How do you hold on to a surface that is greasy on one side and acidic on the other, with the exposed edge of a strand between them? That is the problem posed by our target, a nucleotidyltransferase domain, a fold that typically uses clustered acidic residues to hold metal ions for catalysis. Greasy patches want close-fitting, nonpolar side chains, acids want positive charge, and a strand edge wants another backbone running alongside it. One binder has to satisfy all three. Everything I say about structure or binding is a structure prediction model's reasonable guess; none of it was measured.

The target chain reads: MGAQRVVLFGSAARGNAGLSSDLDLLVVWDTPLDFLERTVEAYRRLQPRVALDLLVYTPAEMERLAGRPFIQRALEEGKVLYES

The binder is a nanobody, numbered straight along the chain shown, and it started as: QVQLQESGGGVVGPGGSLRLACAFSGRNASKNDIAWFRQTPGEERDFVAAISSDGSNISYGDFVEGRFTITRDNAKNTVNLQMNFLKPEDTADYYCAAIRWKEYGMSRFYWGQGTQVTVSS

Structure prediction before any mutation:
Amino acid sequence: MGAQRVVLFGSAARGNAGLSSDLDLLVVWDTPLDFLERTVEAYRRLQPRVALDLLVYTPAEMERLAGRPFIQRALEEGKVLYES
Amino acid sequence: QVQLQESGGGVVGPGGSLRLACAFSGRNASKNDIAWFRQTPGEERDFVAAISSDGSNISYGDFVEGRFTITRDNAKNTVNLQMNFLKPEDTADYYCAAIRWKEYGMSRFYWGQGTQVTVSS
């Protein structure tokens, strides 16, 4: 997967992942695929074994949305799992 | 919350056809996008096809090569996968998934239990 960044956020990133905890991931991926297509492809590549809430943004979308409080909190508390 | 039930799997010879159905139910089930994936033993799940809740956006995996057609009937809460010109390589468990969209474009997948397709003479 040619992703630029994968960030774990939410309760798992804060160390509060209990039994049966969901994962929250933000993937930054420079791709021409539309929103449905890239989300399905990211899911195919990730092969999650647990419930997963997934955001897939292009770098342009990240740049435009970086000011939103939700995105800022995710990046501040998140753990970068991968960065190119 | 969303419930999915696959059906229509079975055994067919090479070059044959099968029609899979995904019945979905639950609160706002018709608003979910639906996808099909498949998995062969010892391999990871592979993407087959997806259709948006209003039917306007359709996507297929590369290996489909025009042989499969996904359709949606929201009045009956079903998505169908018509599979033609089946090959032994298409042998797999086929799963439908509901894609629930949340704020900021966040997605959650909900999976059915699968239906087996076997292509052999």
């Amino acid at each position: 997967m040619g992703a630029q960044r994968v960030v774990l956020f939410g309760s798992a990133a804060r160390g509060n992942a209990g039994l049966s905890s969901d994962l929250d991931l933000l993937v930054v991926w420079d791709t021409p695929l539309d929103f449905l297509e890239r989300t399905v492809e990211a899911y195919r590549r990730l092969q999650p074994r647990v419930a997963l809430d997934l955001l897939v943004y292009t770098p342009a979308e990240m740049e435009r949305l970086a000011g939103r409080p939700f995105i800022q909190r995710a990046l501040e508390e998140g753990k970068v799992l991968y960065e190119s | 919350q969303v419930q999915l039930q696959e059906s229509g799997g079975g055994v067919v010879g090479p070059g044959g056809s099968l029609r899979l159905a995904c019945a979905f139910s639950g609160r706002n089930a018709s608003k979910n996008d639906i996808a099909w994936f498949r998995q062969t033993p010892g391999e990871e799940r592979d993407f087959v096809a997806a259709i948006s809740s209003d039917g306007s956006n359709i996507s297929y995996g590369d290996f489909v090569e025009g042989r499969f057609t996904i359709t949606r009937d929201n009045a009956k809460n079903t998505v169908n996968l018509q599979m033609n010109f089946l090959k032994p390589e298409d042998t797999a468990d086929y799963y439908c998934a509901a894609i629930r969209w949340k704020e900021y474009g966040m997605s959650r997948f909900y999976w059915g239990q699968g239906t087996q397709v076997t292509v052999s003479s």

In the starting model, the binder's third loop did most of the work. Its Trp101 sat against target residues Phe35, Leu36 and Thr39, and its Phe109 against Val40 and Tyr43. Lys102 formed a salt bridge with target Asp53, and Arg108 formed salt bridges with Asp22 and Asp53. Ser107 paired backbone to backbone with target Leu54, while the backbone of Tyr104 hydrogen-bonded to Tyr57 and its side chain packed on Phe70. From the second loop, Asn57 hydrogen-bonded to target Asp34. Framework residues Phe37, Glu44, Arg45, Asp46, Phe47 and Trp111 gripped the helix side and the loop after it.

The first mutant carried M106R/S107A/R108Y, all in the third loop. Relative to the starting design, it was predicted to be a better binder of the target, so it became the working design. Met106 had packed among Phe9, Asp53, Leu54, Leu55 and Phe70; Arg106 instead made a salt bridge with Asp24 and still lay against Asp53 and Leu55. Ala107 kept the backbone pairing with Leu54 but lost the serine side chain's own hydrogen bond there. Tyr108 gave up Arg108's salt bridges and packed on Ala51. A positive charge at 106 suits this acidic corner, though the three mutations came together and can't be credited separately.

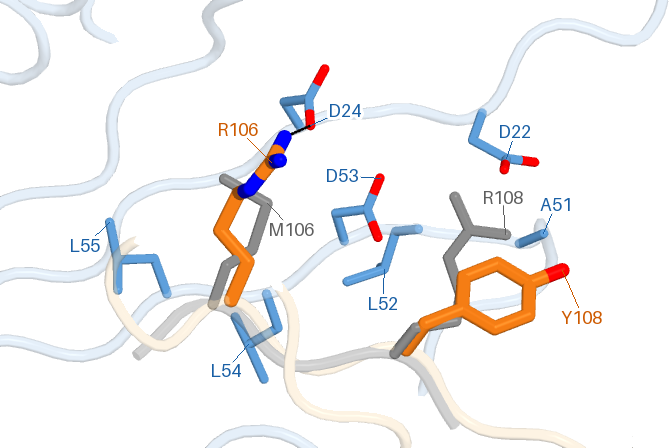
M106R and R108Y near target residues Asp22, Asp24, Asp53 and Leu55, with the old side chains gray, the new ones orange and the target blue. These views use one predicted model apiece and draw its polar contacts as dashes; the discussion ignores those that don't recur across predictions.

Next came I51K/Y104L/Y108M. The predicted interface was likely far worse than that of the working design, which stayed as it was. Leu104 kept the backbone hydrogen bond to target Tyr57 and the packing on Phe70, and even reached Ile71. Met108, however, left Ala51 for faint touches on Leu52 and Asp53, and Lys51 made no more of Leu36 than Ile51 had. Nearby, Ala50 lost Leu36 and Phe109 lost Val40. My inference is that weakened nonpolar packing on the helix contributed.

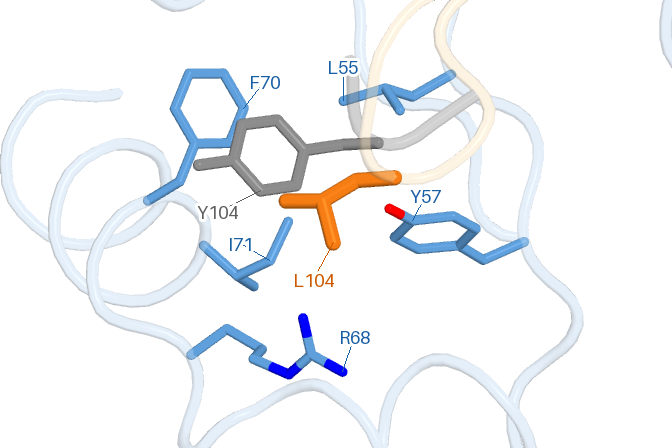
Y104L beside target residues Tyr57, Phe70 and Ile71.

The mutant N57W/A107R followed, and here binding was predicted to fall sharply, so the working design was kept. Asn57 had hydrogen-bonded to target Asp34, and Ala107 had paired with Leu54 through its backbone. The model could not place either replacement with confidence, so there were no new contacts to compare. A likely reason is sheer size: both positions went from modest side chains to very large ones.

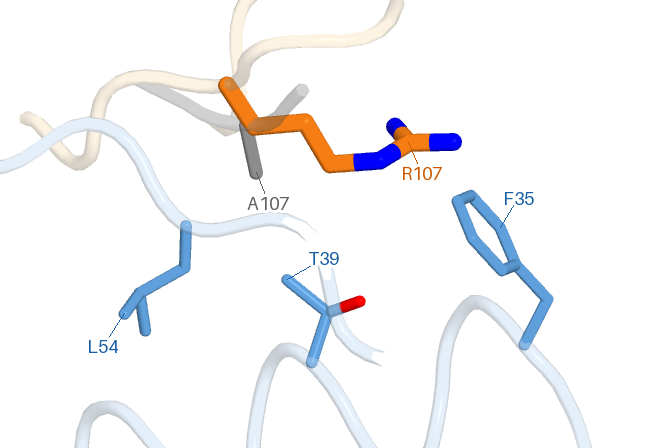
A107R near target residues Phe35, Thr39 and Leu54.

Then Y104F/R106Y. This binder was expected to be a much weaker hit than the working design, which we retained. Tyr104 had packed on Phe70, and Arg106 had bridged to Asp24; neither new side chain was placed reliably. Phenylalanine keeps the ring and loses only the hydroxyl, while tyrosine at 106 removes a positive charge that faced an acid. That lost charge is the plainer explanation, but the pair doesn't separate the two.

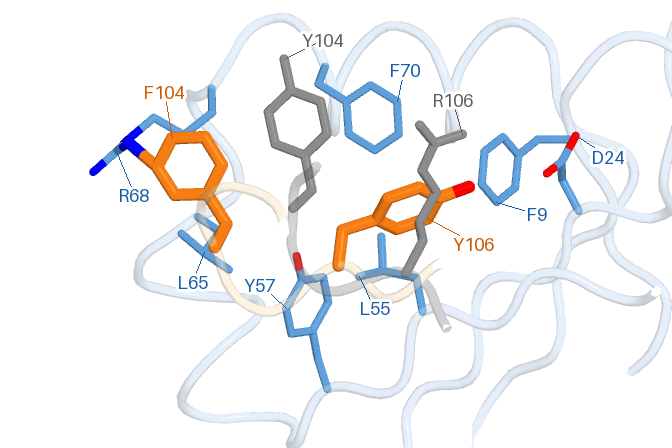
R106Y and Y104F near target residues Asp24, Tyr57 and Phe70.

With A50V/A107I, predicted binding to the target dropped a long way, and the working design stood. Ala50 had rested on target Leu36, and Ala107 ran along Leu54. Both mutations added nonpolar bulk, and the model offered no dependable position for either. I'd infer there was little spare room at one or both sites.

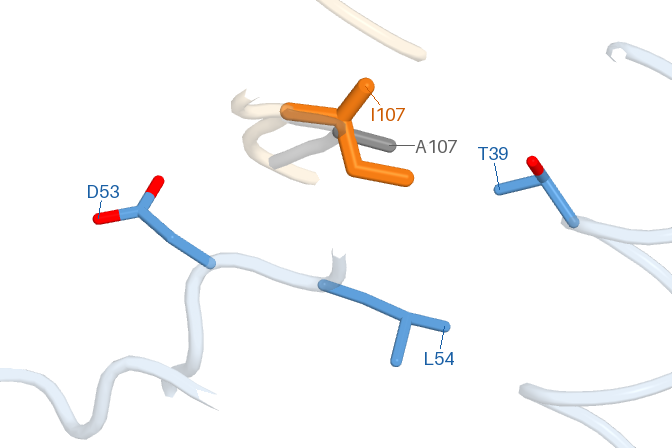
A107I, laid onto the earlier design's pose, near target residues Thr39, Asp53 and Leu54.

The next mutant was K102R/G105T. When these were introduced, the complex with the target was modelled as much weaker, and nothing was carried forward. Lys102 had both packed on Asp53 and formed a salt bridge with it. Arginine keeps the charge, so charge alone can't explain the result. Gly105 had only brushed Phe35, Leu54 and Leu55. Neither replacement settled into a trustworthy position; added size is a possible cause.

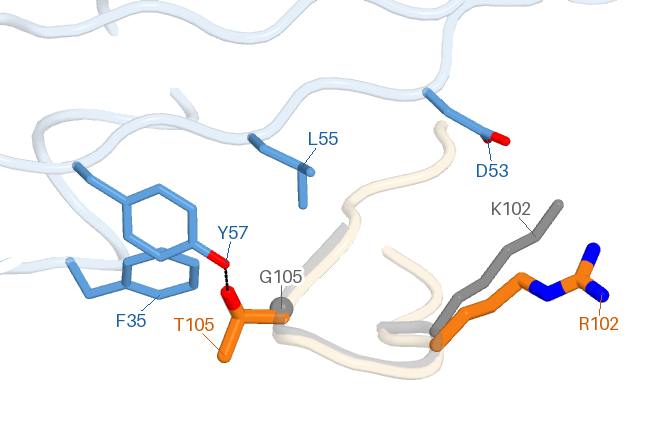
G105T and K102R near target residues Phe35, Asp53 and Leu55.

In A50D/Y108L/F109V, three contact residues changed at once. Relative to the working design, this was predicted to be a far poorer binder, and the working design remained. Ala50 had touched Leu36, Tyr108 had covered Ala51, and Phe109 had packed across Thr39, Val40 and Tyr43. The new side chains had no reliable placement. An acid facing a leucine, plus two aromatic rings lost, would plausibly cost nonpolar contact.

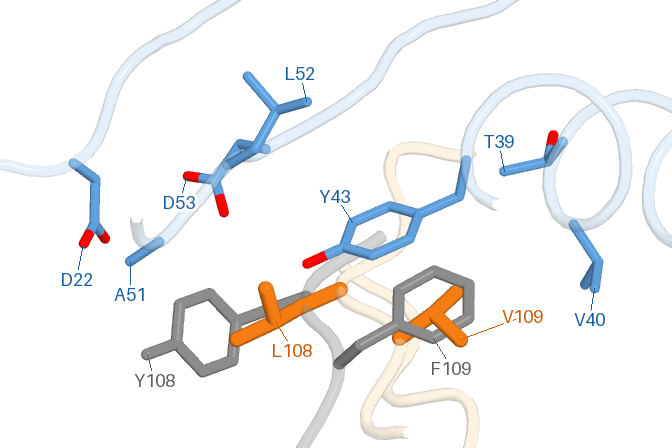
F109V and Y108L near target residues Val40, Tyr43 and Ala51.

After that came Y104I/G105Y. The interface was predicted to be likely far worse than the working design's, so we went back to the latter. Tyr104 had packed on Phe70, next to a glycine that barely met the target. The mutant in effect moved the bulky ring one place along, and the model found no confident arrangement for it. The likely problem is bulk where glycine had been, or the ring missing from 104.

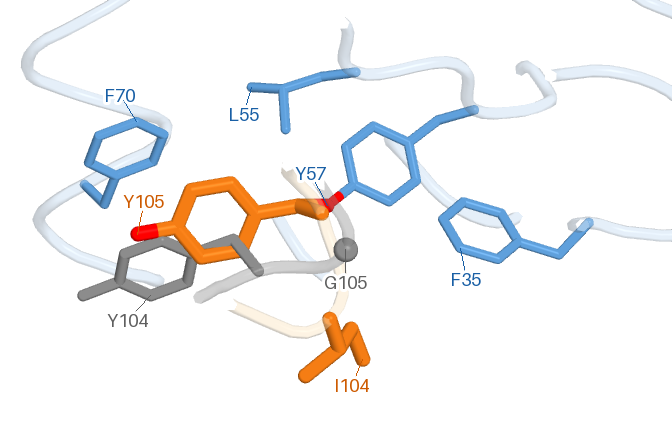
G105Y and Y104I near target residues Phe35, Leu55, Tyr57 and Phe70.

S52V/K102F/G105S gave us a mutant whose contacts could partly be read. Here binding was predicted to fall heavily, and the working design was unchanged. Phe102 held no steady contact, so the salt bridge from Lys102 to Asp53 was gone. Arg106 swapped its salt bridge from Asp24 to Asp53. Ser105 packed on Phe35, Tyr104 reached Arg68, and Val52 still only grazed Leu36. The inference is that one positive charge now had to serve where two had been.

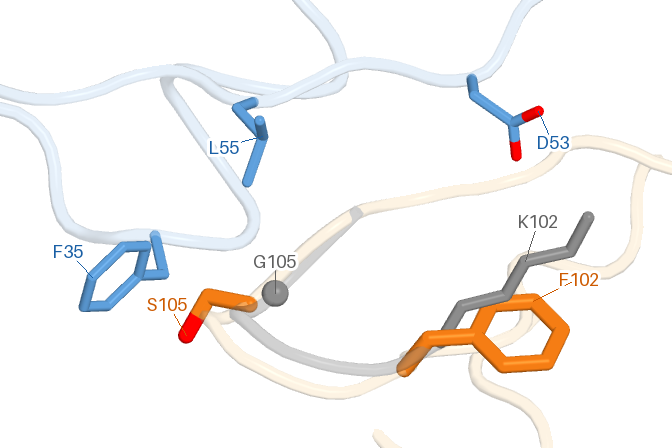
G105S and K102F near target residues Phe35, Asp53 and Leu55.

The mutant S59G/Y104F was expected to be a far weaker hit than the working design, and was dropped. Ser59 had packed on target Glu37, and glycine has no side chain to do that. Phe104 again differed from tyrosine only by a hydroxyl. Neither residue was confidently positioned. The loss at 59 is easy to rationalize, but the contacts don't show how much either mutation mattered.

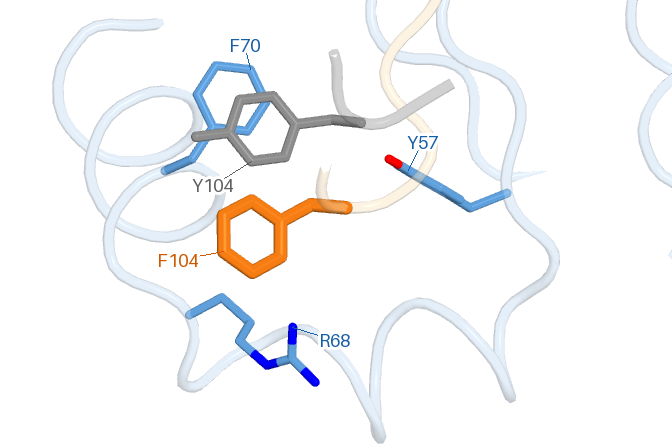
Y104F near target residues Tyr57, Arg68 and Phe70.

For S52L/Y104M, predicted binding dropped steeply, leaving the working design in place. Ser52 had only skimmed Leu36, while Tyr104 had set its ring on Phe70. Methionine is nonpolar but not aromatic, so the missing ring may have hurt. With no firm placement for either new residue, that stays a guess.

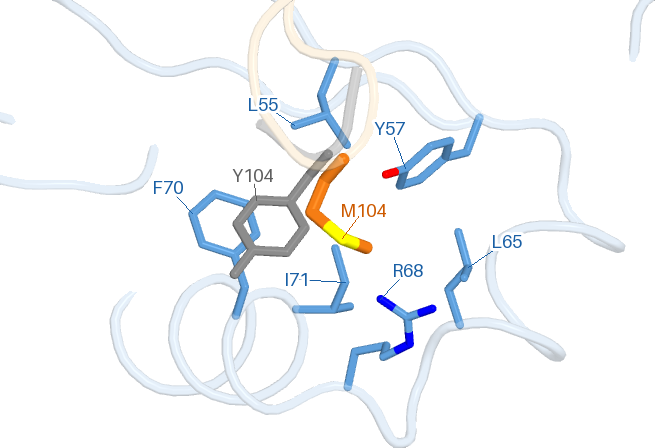
Y104M near target residues Tyr57, Phe70 and Ile71.

I51Y/S52Q stayed within the second loop. With it, the complex was modelled as much weaker, and the working design held. Yet Gln52 packed on Leu36 better than Ser52 had, and Ser59 now hydrogen-bonded to Glu37. On the debit side, Tyr51 made no lasting contact and Ala50 lost Leu36. Those changes look too modest to account for so large a drop.

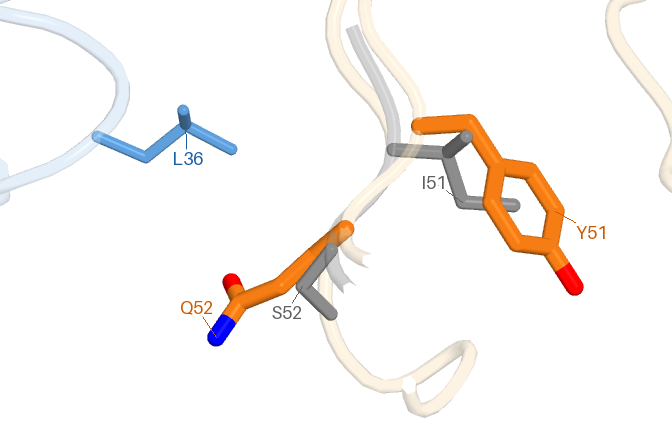
S52Q and I51Y near target residue Leu36.

Next was I99E/Y108K. Relative to the working design, it was predicted to be a much poorer binder, and it went no further. Ile99 had lightly touched target Leu36 and Val40, and Tyr108 had packed on Ala51. Neither replacement was modelled with confidence. A charged glutamate is a poor match for that nonpolar pair, which is the simplest inference.

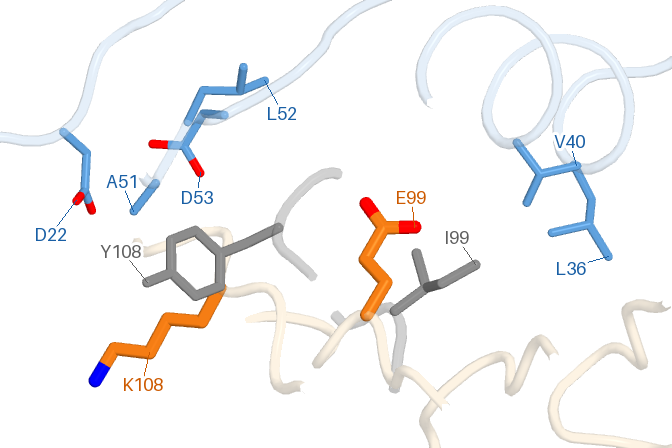
Y108K and I99E, laid onto the earlier design's pose, near target residues Leu36, Val40 and Ala51.

In D33Q/K102Y, the predicted interface was likely far worse than before, and the working design carried on. Asp33, in the first loop, had packed on Leu36, and Lys102 had bridged to Asp53. The model gave no dependable contacts for the new pair. Tyrosine can't replace lysine's positive charge opposite an acid, which probably counted; what Gln33 did is unclear.

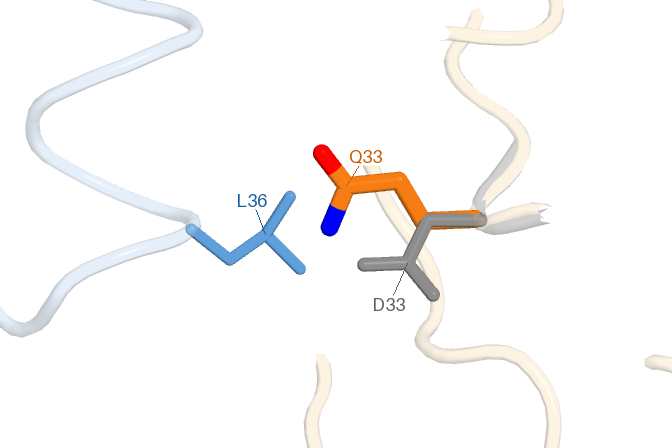
D33Q, laid onto the earlier design's pose, near target residue Leu36.

Then A107V/F109A, which enlarged one residue and cut down another. Predicted binding fell by a large margin, so we kept the working design. Ala107 had paired with Leu54, and Phe109 had covered Thr39, Val40 and Tyr43. No confident placement came back for the new residues. Alanine at 109 offers far less nonpolar surface, a likely part of the loss.

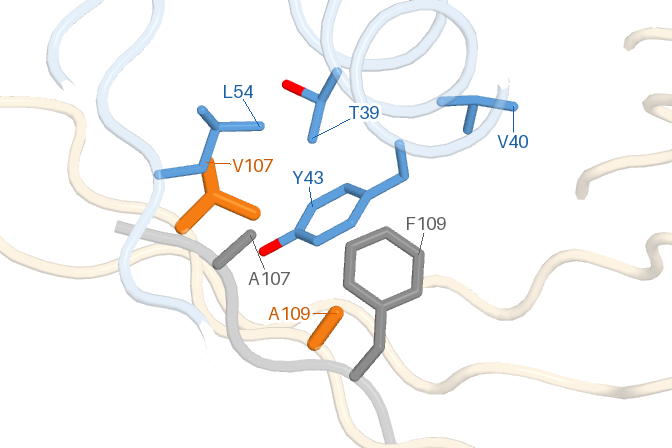
A107V and F109A near target residues Thr39, Val40, Tyr43 and Leu54.

N57G/R106Y came next. This was expected to be a far weaker hit than the working design, which again stayed put. Glycine has no side chain to replace Asn57's hydrogen bond to Asp34, and tyrosine has no positive charge to replace Arg106's salt bridge to Asp24. Losing those polar partners is a reasonable explanation, although the model placed neither new residue with confidence.

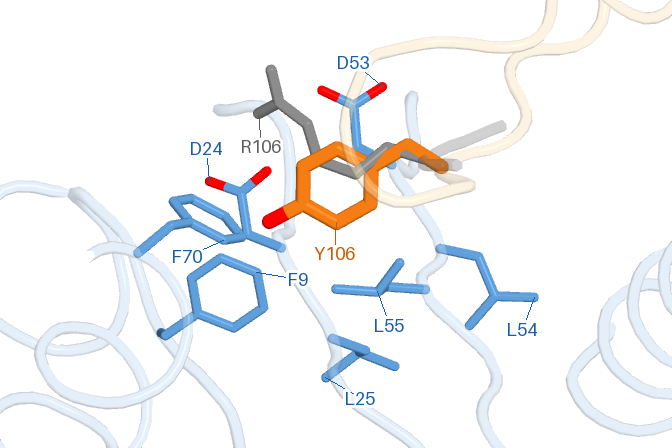
R106Y near target residues Asp24, Asp53, Leu55 and Phe70.

The mutant N57D/G105T/F109D put in two acids. Binding to the target was predicted to plunge, and the working design was retained. Asp57 would face target Asp34, like charge against like, and Asp109 replaced a ring that had packed on Val40 and Tyr43. Thr105 added bulk to the glycine position. None was reliably placed, but misplaced negative charge is the likely theme.

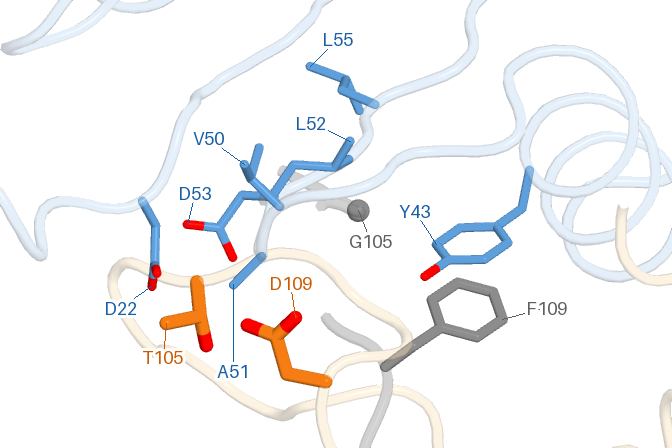
F109D and G105T, laid onto the earlier design's pose, near target residues Tyr43, Ala51 and Asp53.

D33S/N57S put serine into both the first and second loops. With these mutations, the complex was predicted to be tighter, and this mutant became the working design. Ser57 kept the hydrogen bond to Asp34 with a smaller side chain. Ser33 only grazed Leu36, where Asp33 had packed. Removing a negative charge from a region that includes target acids Asp34 and Glu37 may have helped, but the two mutations weren't separated.

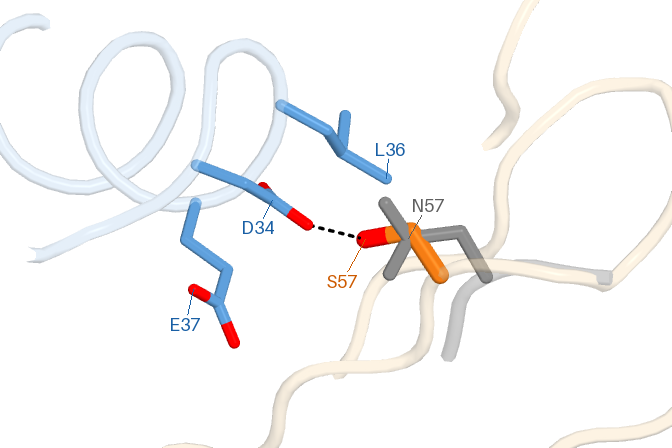
N57S near target residues Asp34, Leu36 and Glu37.

That mutant was the best overall, predicted to be far better than the starting design, with a modelled interface of only moderate confidence. Its sequence is: QVQLQESGGGVVGPGGSLRLACAFSGRNASKNSIAWFRQTPGEERDFVAAISSDGSSISYGDFVEGRFTITRDNAKNTVNLQMNFLKPEDTADYYCAAIRWKEYGRAYFYWGQGTQVTVSS

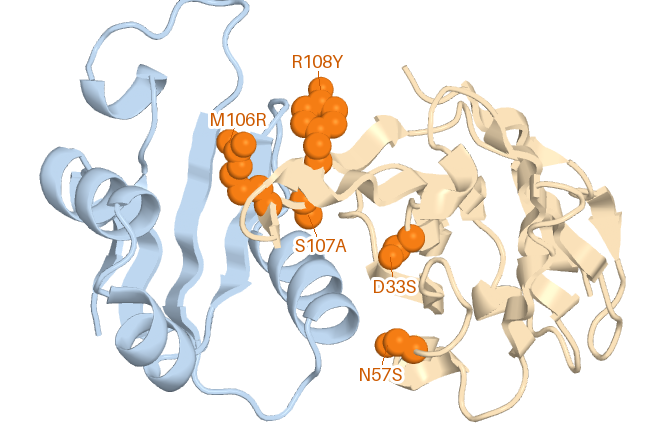
The whole final complex, target pale blue and binder pale orange, with the side chains that differ from the start as orange spheres.

So what does this target want? The predictions favor a third loop that does three jobs. Toward the acids, they favor lysine at 102 against Asp53 and arginine at 106 against Asp24. Arginine, phenylalanine and tyrosine at 102 all fared badly, as did tyrosine at 106. Toward the greasy side, they favor Trp101, which was never varied, and Phe109, where valine, alanine and aspartate all lost. Tyrosine is favored at 104 and 108; at 104 even phenylalanine failed, for reasons the contacts don't show.

Along the strand, keep 107 small, so its backbone can pair with Leu54, and keep glycine at 105. In the second loop, 57 favors a small, neutral, polar side chain for Asp34, and alanine at 50 suits Leu36. Serine at 33 is promising, but was tested only alongside N57S. The framework contacts were never varied, so they are best left alone.

What to avoid is bulk at 105 or 107, and negative charge at 50, 57, 99 or 109. Hold all of this with some doubt: every mutant changed more than one residue, so these are patterns across combinations, not verdicts on single mutations.